# An antibody Fv against the VLRF1 domain of mouse ANKZF1

The surface covered by the binder lay where β-strands meet helices in the VLRF1 domain of ANKZF1, a mouse tRNA endonuclease. Together with neighboring loops, these elements presented a mixture of hydrophobic, polar and charged groups. The binder was an antibody Fv, made of a heavy and a light variable domain.

Target sequence: GPRYYVVLMAAAGHFAGAIFQGREVVAHKTFHRYTVRAKRGTAQGLQDAHGRASRSAGANLRRYNEAMLYKDVRNLLAGPIWSKALGEAETVLFRAPRSGRSLFFGGQGAPLQRDDPRLWDIPLTTRRPTFGELQRVLHKLTTL

Starting Fv: VH: QITLKESGPTLVKPTQTLTLTCTVSGFSLTSYGVHWIRQPPGKALEWLGVILMGDLKSYNAAFMSRLTITKDNSKNQVVLTMNNMDPVDTATYYCARNHGYNFAAGYWGQGTLVTVSS VL: DIQMTQSPSSLSASVGDRVTITCKASQDVYDDLAWYQQKPGKAPKLLIYDATSRFTGVPDRFSGSGYGTDFTFTISSLQPEDIATYFCQQADPNSSTFGQGTKLEIK

Here is the predicted structure of the unmutated complex.
Amino acid sequence: GPRYYVVLMAAAGHFAGAIFQGREVVAHKTFHRYTVRAKRGTAQGLQDAHGRASRSAGANLRRYNEAMLYKDVRNLLAGPIWSKALGEAETVLFRAPRSGRSLFFGGQGAPLQRDDPRLWDIPLTTRRPTFGELQRVLHKLTTL
Amino acid sequence: QITLKESGPTLVKPTQTLTLTCTVSGFSLTSYGVHWIRQPPGKALEWLGVILMGDLKSYNAAFMSRLTITKDNSKNQVVLTMNNMDPVDTATYYCARNHGYNFAAGYWGQGTLVTVSS
Amino acid sequence: DIQMTQSPSSLSASVGDRVTITCKASQDVYDDLAWYQQKPGKAPKLLIYDATSRFTGVPDRFSGSGYGTDFTFTISSLQPEDIATYFCQQADPNSSTFGQGTKLEIK
Repeated sequence: GPRYYVVLMAAAGHFAGAIFQGREVVAHKTFHRYTVRAKRGTAQGLQDAHGRASRSAGANLRRYNEAMLYKDVRNLLAGPIWSKALGEAETVLFRAPRSGRSLFFGGQGAPLQRDDPRLWDIPLTTRRPTFGELQRVLHKLTTL
Repeated sequence: QITLKESGPTLVKPTQTLTLTCTVSGFSLTSYGVHWIRQPPGKALEWLGVILMGDLKSYNAAFMSRLTITKDNSKNQVVLTMNNMDPVDTATYYCARNHGYNFAAGYWGQGTLVTVSS
Repeated sequence: DIQMTQSPSSLSASVGDRVTITCKASQDVYDDLAWYQQKPGKAPKLLIYDATSRFTGVPDRFSGSGYGTDFTFTISSLQPEDIATYFCQQADPNSSTFGQGTKLEIK
């Protein structure tokens, strides 16, 4: 039967994933969550509820957005399309920074297992997770 | 010219199984997914499910116990099977070609009204 | 399930008017938002996908904007042929839901 390549990338509040059959794209999804960039005056005026502001409201928003992004990514990967593709994939390519690896491997309901022989960390430098970057990675890794 | 056309019975008795066929032309089922969507008279559209390339499928949770979507790429056909029909399932049933990768429904069939009545 | 709430439910406007319809999602849907036009007795037609992209053949008076939970559909200059019901759709690969629609009439 048909074999899939699944490519997954997460970085800095972004996720991109795609399911390929050969070079045909079967499905892809990108997520991002905005971070509020604190202005100089705004950062100085913001405080948490405890009266200390060494970490700004922007840093708290980034942590929240990353957690929500990870929840959404896990829901996607557990859905019927993506879970079947991951289970049947010939190869699963992934990229995540160290802080984001818990998205894929940590805790109950993890979408990937570290000892899966089909699993490869993408062996080249990657840019921001976008659909174009997923296609570039697949193209580079499948060109003879 | 891209076309989709729904065919099958227009009257079904309660508890019976509905089978509808979507026949497509102008594109290949190996390159595009197909949605099934219905609209009860005077009501909002309801997404039923999608079948993509490689036989990947997703169903609306409210219907998934009674729904099956299959296809035959060589015959250009996508088939909806819905078990245990009830009068509340009376609706116009559409098939539509998936558009883009965020699962919008681009080209639609004309629809077929299925009435479920004793 | 993600609920899609459209506003207004009905709208009357004159030819040439700018028309705006909103759609709010109960959860973040990113840019997975589509807009459709449906005339009585006809199948829906896709106008906008990915929140902002016009489908093939759609006139440029139709536009969409938004990201996340709040989305807007705009007709920049209403034409007589634009009388229809308009729907938004959250187009998620694991589920999909449509708004209840906005009926557009001309005064």

All structures and binding effects described here, however plausible, were computed rather than measured. Residues are numbered sequentially along each chain shown, without an antibody numbering scheme. Each design was made from, and compared with, the best design so far, called the template.

## Heavy CDR-H2

The starting Fv had no reliably predicted position on the target, so none of its residues could be assigned contacts. The first change, heavy K57T, replaced a long, positively charged side chain in CDR-H2 with a short, neutral one. In simulations of the complex, this design was predicted to bind less favorably than the template. Its placement was also uncertain, leaving no contacts to explain the result, and heavy Lys57 was retained.

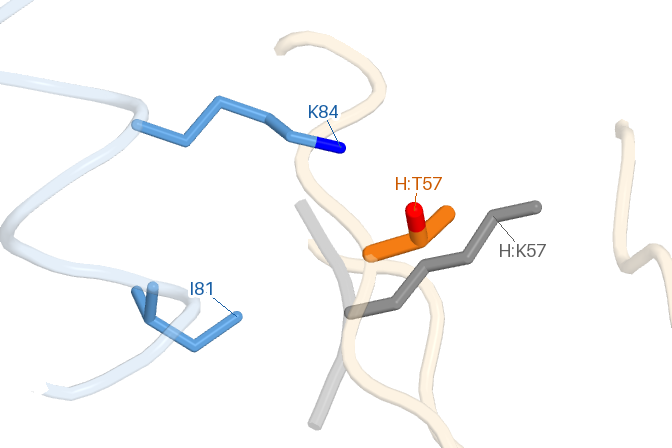
Heavy K57T with target Ile81 and Lys84, showing the old side chain in gray, the new one in orange and the target residues in blue. Here and below, any dashes link polar atoms that lie close in one sampled model; only those that persist from model to model count as bonds in the text.

Heavy D55W exchanged a small acidic residue in the same loop, likewise without known partners, for a large aromatic one. The change appeared detrimental to predicted binding. The Fv still had no dependable orientation, so the cause remained unknown and the template stood.

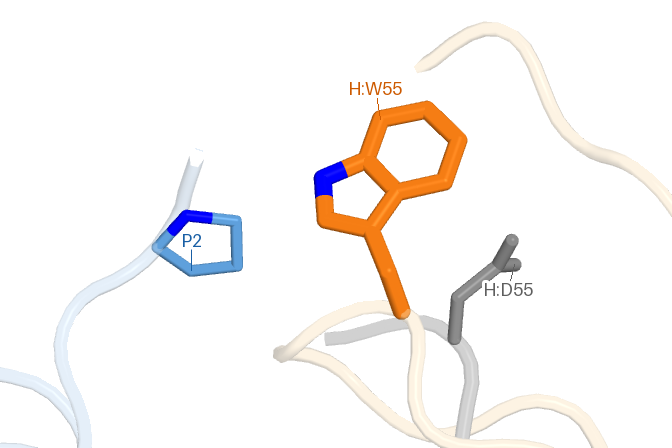
Heavy D55W with target Pro2.

## Light CDR-L3 and CDR-L1

Light N94W put tryptophan into CDR-L3, replacing an asparagine whose contacts were undefined. The Fv carrying it was predicted to underperform the template. Again no trustworthy complex emerged to suggest why, and light Asn94 stayed.

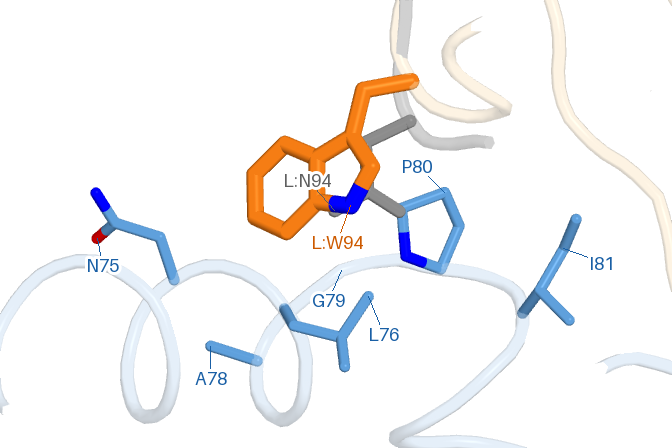
Light N94W with target Asn75, Leu76, Gly79, Pro80 and Ile81.

Light Y30H replaced a CDR-L1 tyrosine, also without assignable contacts, with the smaller ring of histidine. When binding was computed, the change helped. The Fv now took up a well-defined position, in which light His30 lay against target Phe31 and formed a hydrogen bond to target Asp72. Histidine combines a flat face with ring nitrogens that can donate hydrogen bonds, which probably suited this pairing of aromatic and acidic neighbors. This design became the template.

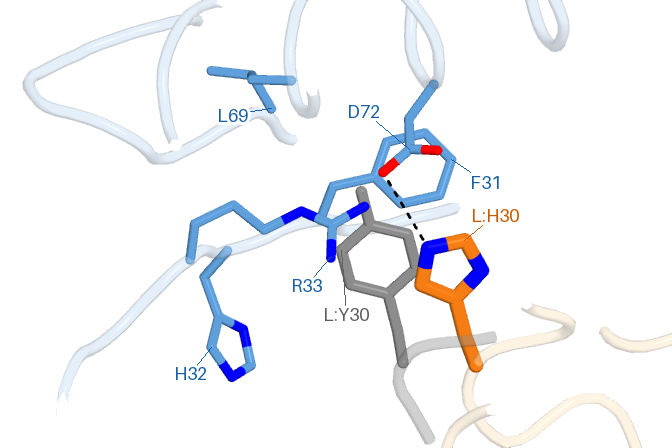
Light Y30H with target Phe31, His32, Arg33, Leu69 and Asp72.

## CDR-H2 between the target's strands and helix

In the new template, heavy Leu56 sat among target Tyr4, Ile19, Ile81, Lys84 and Ala85. Heavy L56Y replaced it with a larger, aromatic residue. Versus the template, this design was predicted to be a far weaker binder. The complex lost its defined arrangement, perhaps because a rigid ring with a polar tip could not fit the space that leucine had filled. The change was discarded.

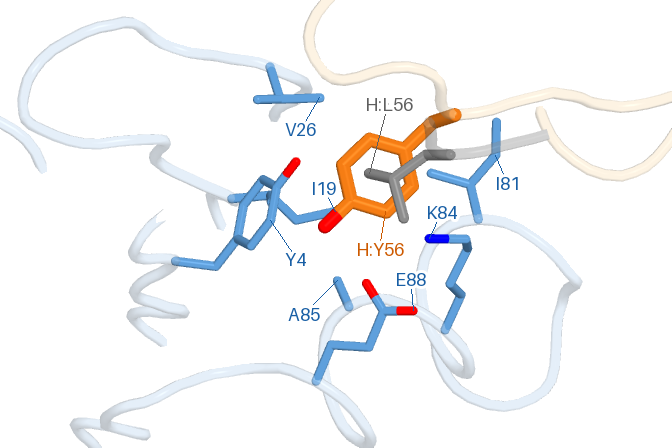
Heavy L56Y with target Tyr4, Ile19, Val26, Ile81, Lys84 and Ala85.

Heavy L56D substituted a carboxylate for the same leucine, with its largely hydrophobic surroundings. Modelled engagement of the target was greatly reduced relative to the template. The Fv could no longer be placed with confidence, and leucine was kept. Aspartate branches much as leucine does, but stripping water from its charge to enter such a site would probably be costly.

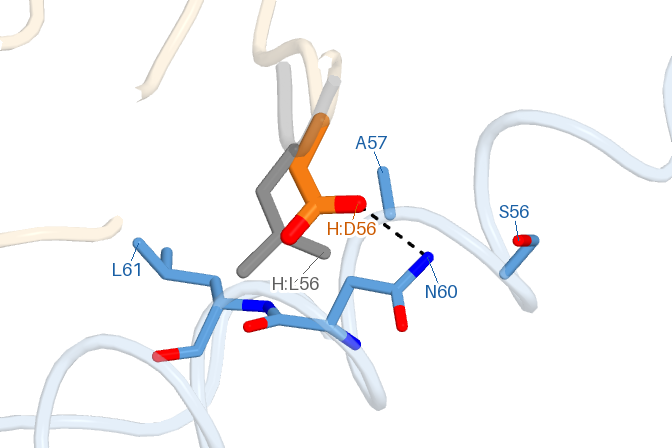
Heavy L56D, with the old binder superimposed on the new pose, and target Ser56, Ala57, Asn60 and Leu61.

Heavy L56M offered leucine's partners, including target Ile19 and Ile81, an unbranched hydrophobic side chain. In simulations, this design was predicted to bind far less favorably than the template. It too lacked a reliable placement. Hydrophobicity alone was apparently insufficient: taken together, the substitutions suggested that the site needed leucine's size and branched shape as well. Heavy Leu56 remained.

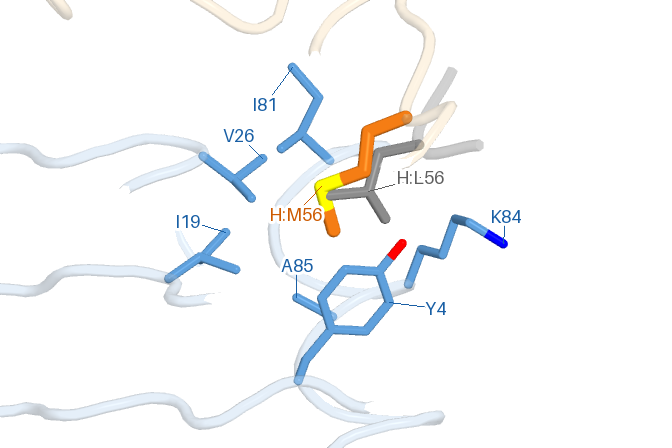
Heavy L56M with target Tyr4, Ile19, Val26, Ile81, Lys84 and Ala85.

The adjacent heavy Asp55 only grazed target Pro2, Tyr4 and Lys84. Heavy D55M, which removed its charge, appeared inconsequential for predicted binding. The methionine brushed target Tyr4. Elsewhere, heavy Phe103 gained contact with target Ala27 and light Tyr67 with target Ala38, while light Asn94 lost its packing against target Pro80. Heavy position 55 seemed to contribute little to this interface, and the template was unchanged.

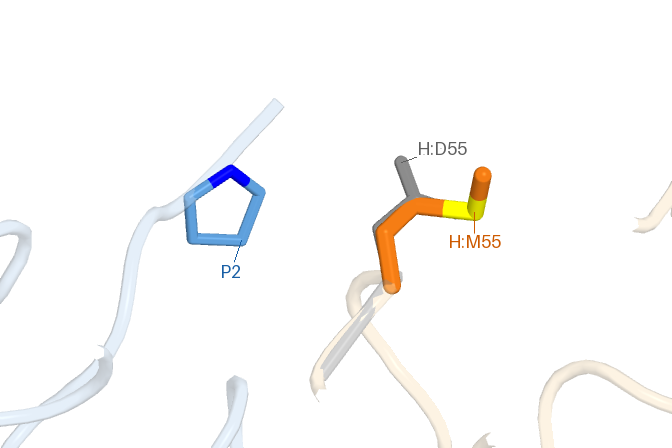
Heavy D55M with target Pro2.

Heavy D55S replaced the same loosely engaged aspartate with a small hydroxyl-bearing residue. The Fv carrying it roughly matched the template in computed binding. The backbone of heavy Ser55 formed a hydrogen bond to target Tyr4. Hydrogen bonds also appeared from heavy Ser31 to target Glu24 and from heavy Asn102 to target Lys29, and heavy Met53 met target Glu24. Such bonds may yield little when they merely replace bonds to water. The change was not carried forward.

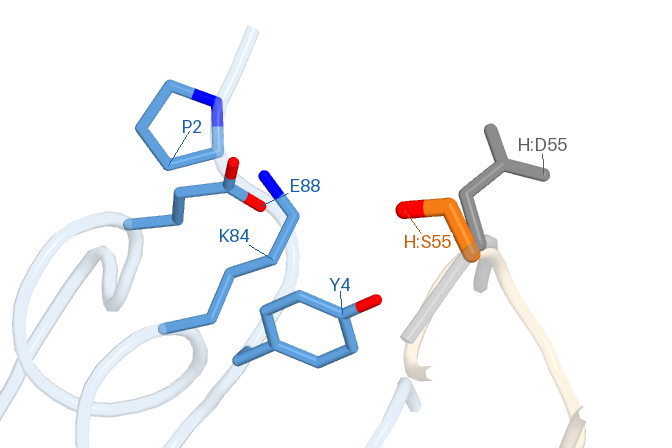
Heavy D55S with target Pro2, Tyr4, Lys84 and Glu88.

## The heavy loops along the target's strand

Heavy Tyr101, in CDR-H3, rested on target Val25, Ala27 and His28. Heavy Y101V shortened it to a branched aliphatic residue, which neither helped nor hurt predicted binding. Heavy Val101 contacted target His28 and Phe131, and its backbone formed a hydrogen bond to that histidine. The backbone of heavy Met53 bonded to target Tyr4, while heavy Phe103 and light Asp32 gained packing against target Ala27 and Lys29, respectively. However, heavy Leu56 lost target Ile19 and light Asn94 lost target Pro80. Gains and losses may have cancelled, and the template stood.

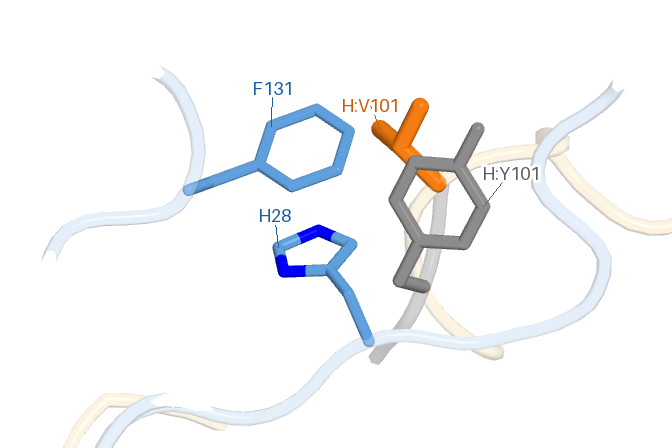
Heavy Y101V, with the old binder superimposed on the new pose, and target His28 and Phe131.

Heavy Met53, in CDR-H2, lay against target Val26, and heavy M53G removed its side chain altogether. Versus the template, this design was predicted to be the stronger binder. Glycine made only glancing contact with target Val26, so the contacts did not explain the gain. Methionine may have been an awkward fit beside the strand, or glycine may have let the loop settle more comfortably. The new template carried light Y30H + heavy M53G.

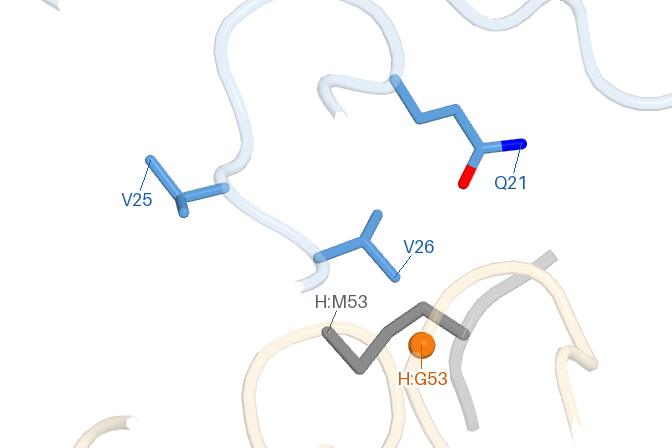
Heavy M53G with target Gln21, Val25 and Val26.

## CDR-L1 beside target Arg33

Light Asp28 formed a salt bridge with target Arg33, and light D28W exchanged its carboxylate for an indole ring. Modelled engagement was probably reduced relative to the template. The tryptophan lay against target Arg33, but the salt bridge was gone, as were a hydrogen bond from light His30 to that arginine and the contact of heavy Phe103 with target Ile81. Aromatic rings can pair well with arginine, but here the packing may not have repaid the lost interactions. Light Asp28 was retained.

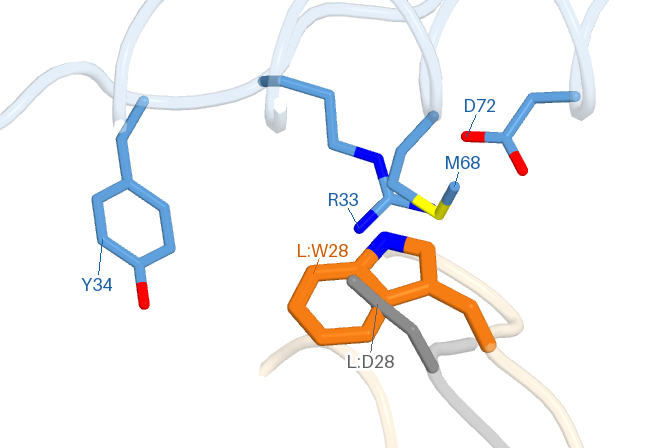
Light D28W with target Arg33, Tyr34, Met68 and Asp72.

## CDR-H3 beside target His28

In the current template, heavy Tyr101 contacted target Val25, His28 and Phe131. Heavy Y101L made this side chain purely aliphatic. From simulations of the complex, the design was expected to bind less favorably than the template. Leucine kept the same partners, and light Tyr67 and Pro93 gained contacts with target Val36 and Leu76, respectively, although heavy Phe103 lost target Ile81. Touching the same residues apparently did not ensure an equally good fit, possibly because a bulky aliphatic group was a poor partner for the polar ring of target His28. The change was dropped.

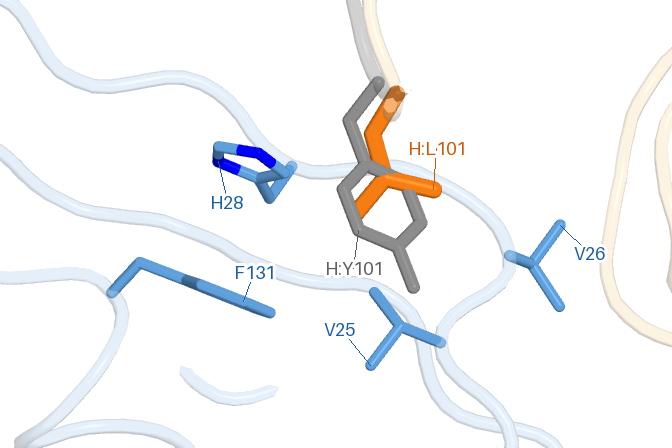
Heavy Y101L with target Val25, Val26, His28 and Phe131.

Heavy Y101H put a smaller, more polar ring where tyrosine had met target Val25, His28 and Phe131. The change appeared beneficial to predicted binding. Heavy His101 packed only against target His28, so broader contact could not account for the gain. Since valine had been neutral and leucine unfavorable, a reasonable inference was that this position preferred a compact polar residue to extra hydrophobic surface. The template became light Y30H + heavy M53G + heavy Y101H.

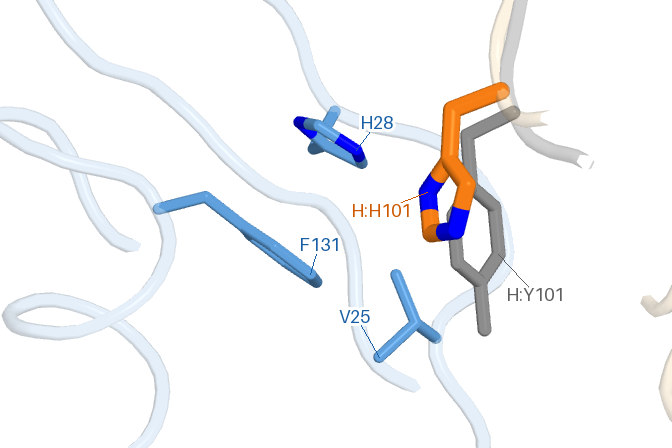
Heavy Y101H with target Val25, His28 and Phe131.

## Around the target's strand and Pro80

Heavy Gly53 lay just within reach of target Gln21 and Val26. Heavy G53Q added a long side chain ending in an amide, and the Fv carrying it was predicted to bind about as well as the template. The glutamine formed a hydrogen bond to the backbone of target Val25 and rested on target Val26. Further hydrogen bonds linked the backbone of heavy Gly54 to target Gln21 and light His30 to target Tyr34.

Several costs may have offset these gains. Heavy Ser31 lost its hydrogen bond to target Glu24, and light Pro93 lost contact with target Lys29. Light Asp28 gave up its salt bridge with target Arg33 and came close to the like charge of target Asp72. The template was unchanged.

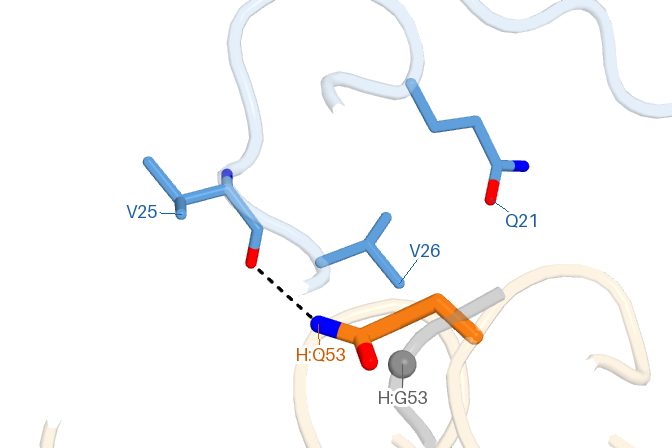
Heavy G53Q with target Gln21, Val25 and Val26.

Light Ser95, in CDR-L3, had no persistent contact with the target, and light S95T added a methyl group to it. When binding was computed, the change made no appreciable difference. The threonine only skimmed target Pro80, probably too lightly to matter. Elsewhere, heavy Asp55 formed a salt bridge with target Arg3 and heavy His101 reached target Val25, while light Asp28 approached the negatively charged target Asp72. Serine was kept.

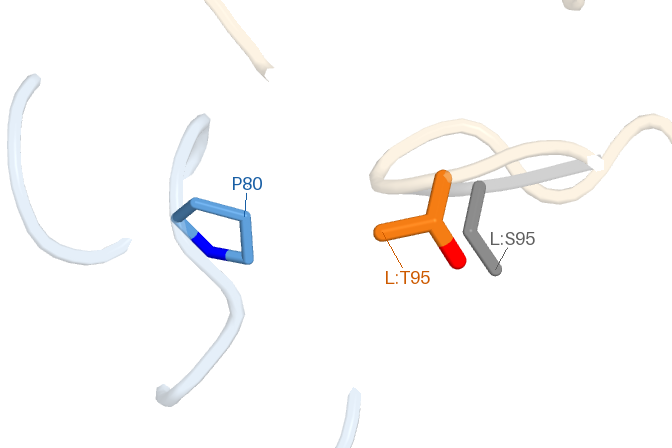
Light S95T with target Pro80.

Heavy G53N gave the glycine that grazed target Gln21 and Val26 an amide side chain one methylene shorter than glutamine's. Versus the template, this design was predicted to be a slightly stronger binder. Like glutamine, heavy Asn53 bonded to the backbone of target Val25 and packed against target Val26, but without the accompanying losses elsewhere. Its length probably let it reach the strand without disturbing the rest of the Fv, while its amide supplied a bond that methionine's side chain had not. The change entered the template.

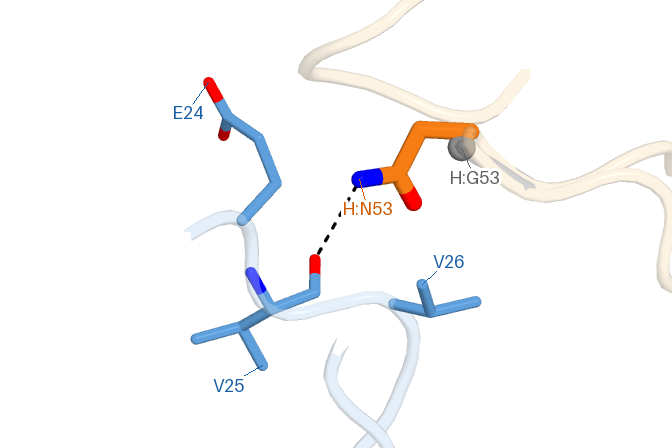
Heavy G53N with target Glu24, Val25 and Val26.

Heavy H101N replaced the CDR-H3 ring that lay against target His28 with a small amide. Modelled engagement was comparable to the template's. Asparagine preserved the contact with target His28, and light Tyr67 gained one with target Tyr34. This supported the inference that compactness and polarity mattered more here than aromaticity. Heavy His101 stayed in the template.

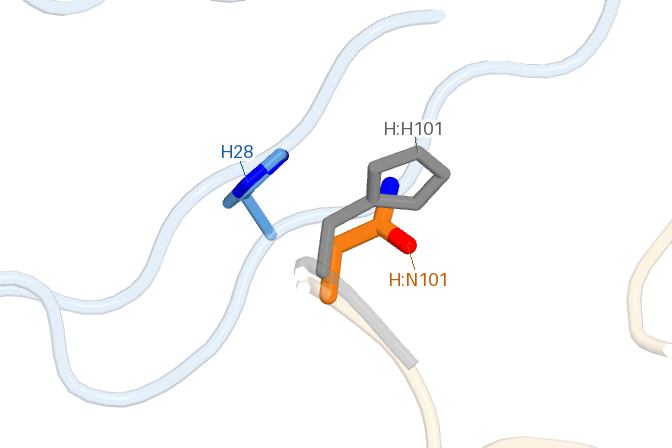
Heavy H101N with target His28.

Heavy Gly54, in CDR-H2, made only faint contact with target Tyr4, Gln21 and Val26. Heavy G54V gave it a branched hydrophobic side chain. In simulations, this design was predicted to bind far less favorably than the template. Valine packed against those same residues, and heavy His101 gained packing against target Val25 and hydrogen bonds to the backbones of target Val25 and His28.

However, the hydrogen bonds from heavy Ser31 to target Glu24 and from heavy Asn53 to target Val25 disappeared, and heavy Leu56 lost target Ile19. Valine's bulk, or its narrower range of backbone angles, probably shifted the loop away from more valuable interactions. Glycine was retained.

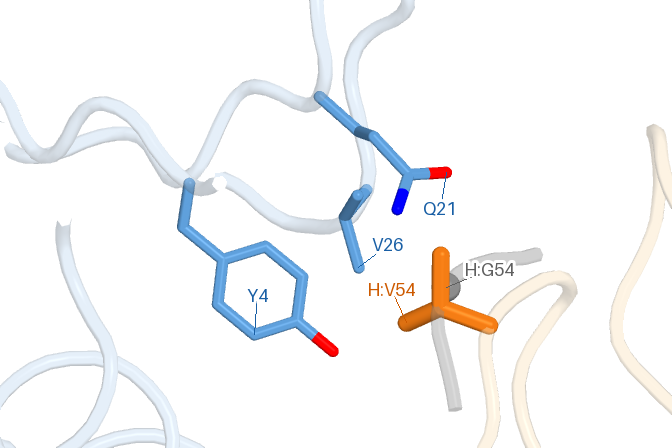
Heavy G54V with target Tyr4, Gln21 and Val26.

## The whole interface

The best design overall carried light Y30H + heavy M53N + heavy Y101H, with heavy position 53 having passed through glycine. It was predicted to bind far better than the starting Fv, and its interface was modelled with confidence.

Final Fv: VH: QITLKESGPTLVKPTQTLTLTCTVSGFSLTSYGVHWIRQPPGKALEWLGVILNGDLKSYNAAFMSRLTITKDNSKNQVVLTMNNMDPVDTATYYCARNHGHNFAAGYWGQGTLVTVSS VL: DIQMTQSPSSLSASVGDRVTITCKASQDVHDDLAWYQQKPGKAPKLLIYDATSRFTGVPDRFSGSGYGTDFTFTISSLQPEDIATYFCQQADPNSSTFGQGTKLEIK

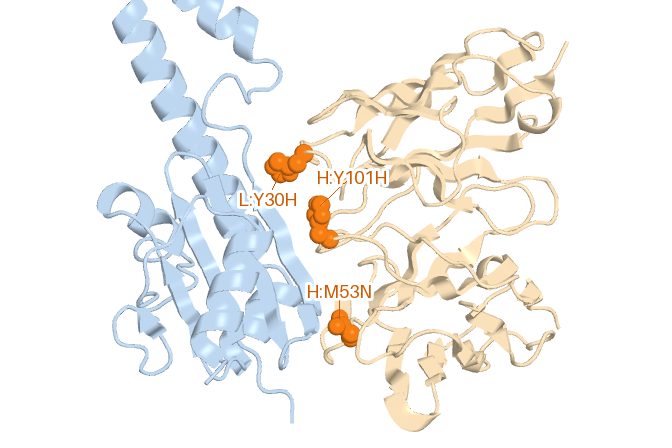
The whole final complex, with the target in pale blue, the binder in pale orange and the side chains that differ from the start as orange spheres.

The predictions favored an interface built around CDR-H2. Leucine at heavy position 56 fitted among target Tyr4, Ile19, Ile81, Lys84 and Ala85, flanked by heavy Leu52 on target Val26 and Ile81 and by heavy Ser58 on target Ile81. The loop did best with glycine at heavy position 54 and, by a small margin, with asparagine at heavy position 53 bonding to the backbone of target Val25.

Beyond that loop, the predictions favored histidine at light position 30, against target Phe31 and Asp72, and a compact polar residue, histidine or asparagine, at heavy position 101 against target His28. Heavy Ser31 formed a hydrogen bond to target Glu24, light Asp32 made a salt bridge with target Lys29, and the framework residue light Tyr67 lay on target Arg33, although these positions were never varied. Light Asn94 covered target Gly79 and Pro80.

The predictions weighed most heavily against replacing heavy Leu56, even with methionine, and against valine at heavy position 54. They also disfavored leucine at heavy position 101, methionine at heavy position 53 and, less certainly, tryptophan in place of light Asp28. Heavy K57T, heavy D55W and light N94W were unfavorable in the starting Fv, for reasons that remained unclear. Overall, the predictions for this target favored a closely fitting leucine supported by compact polar side chains, and gave little reward for added bulk.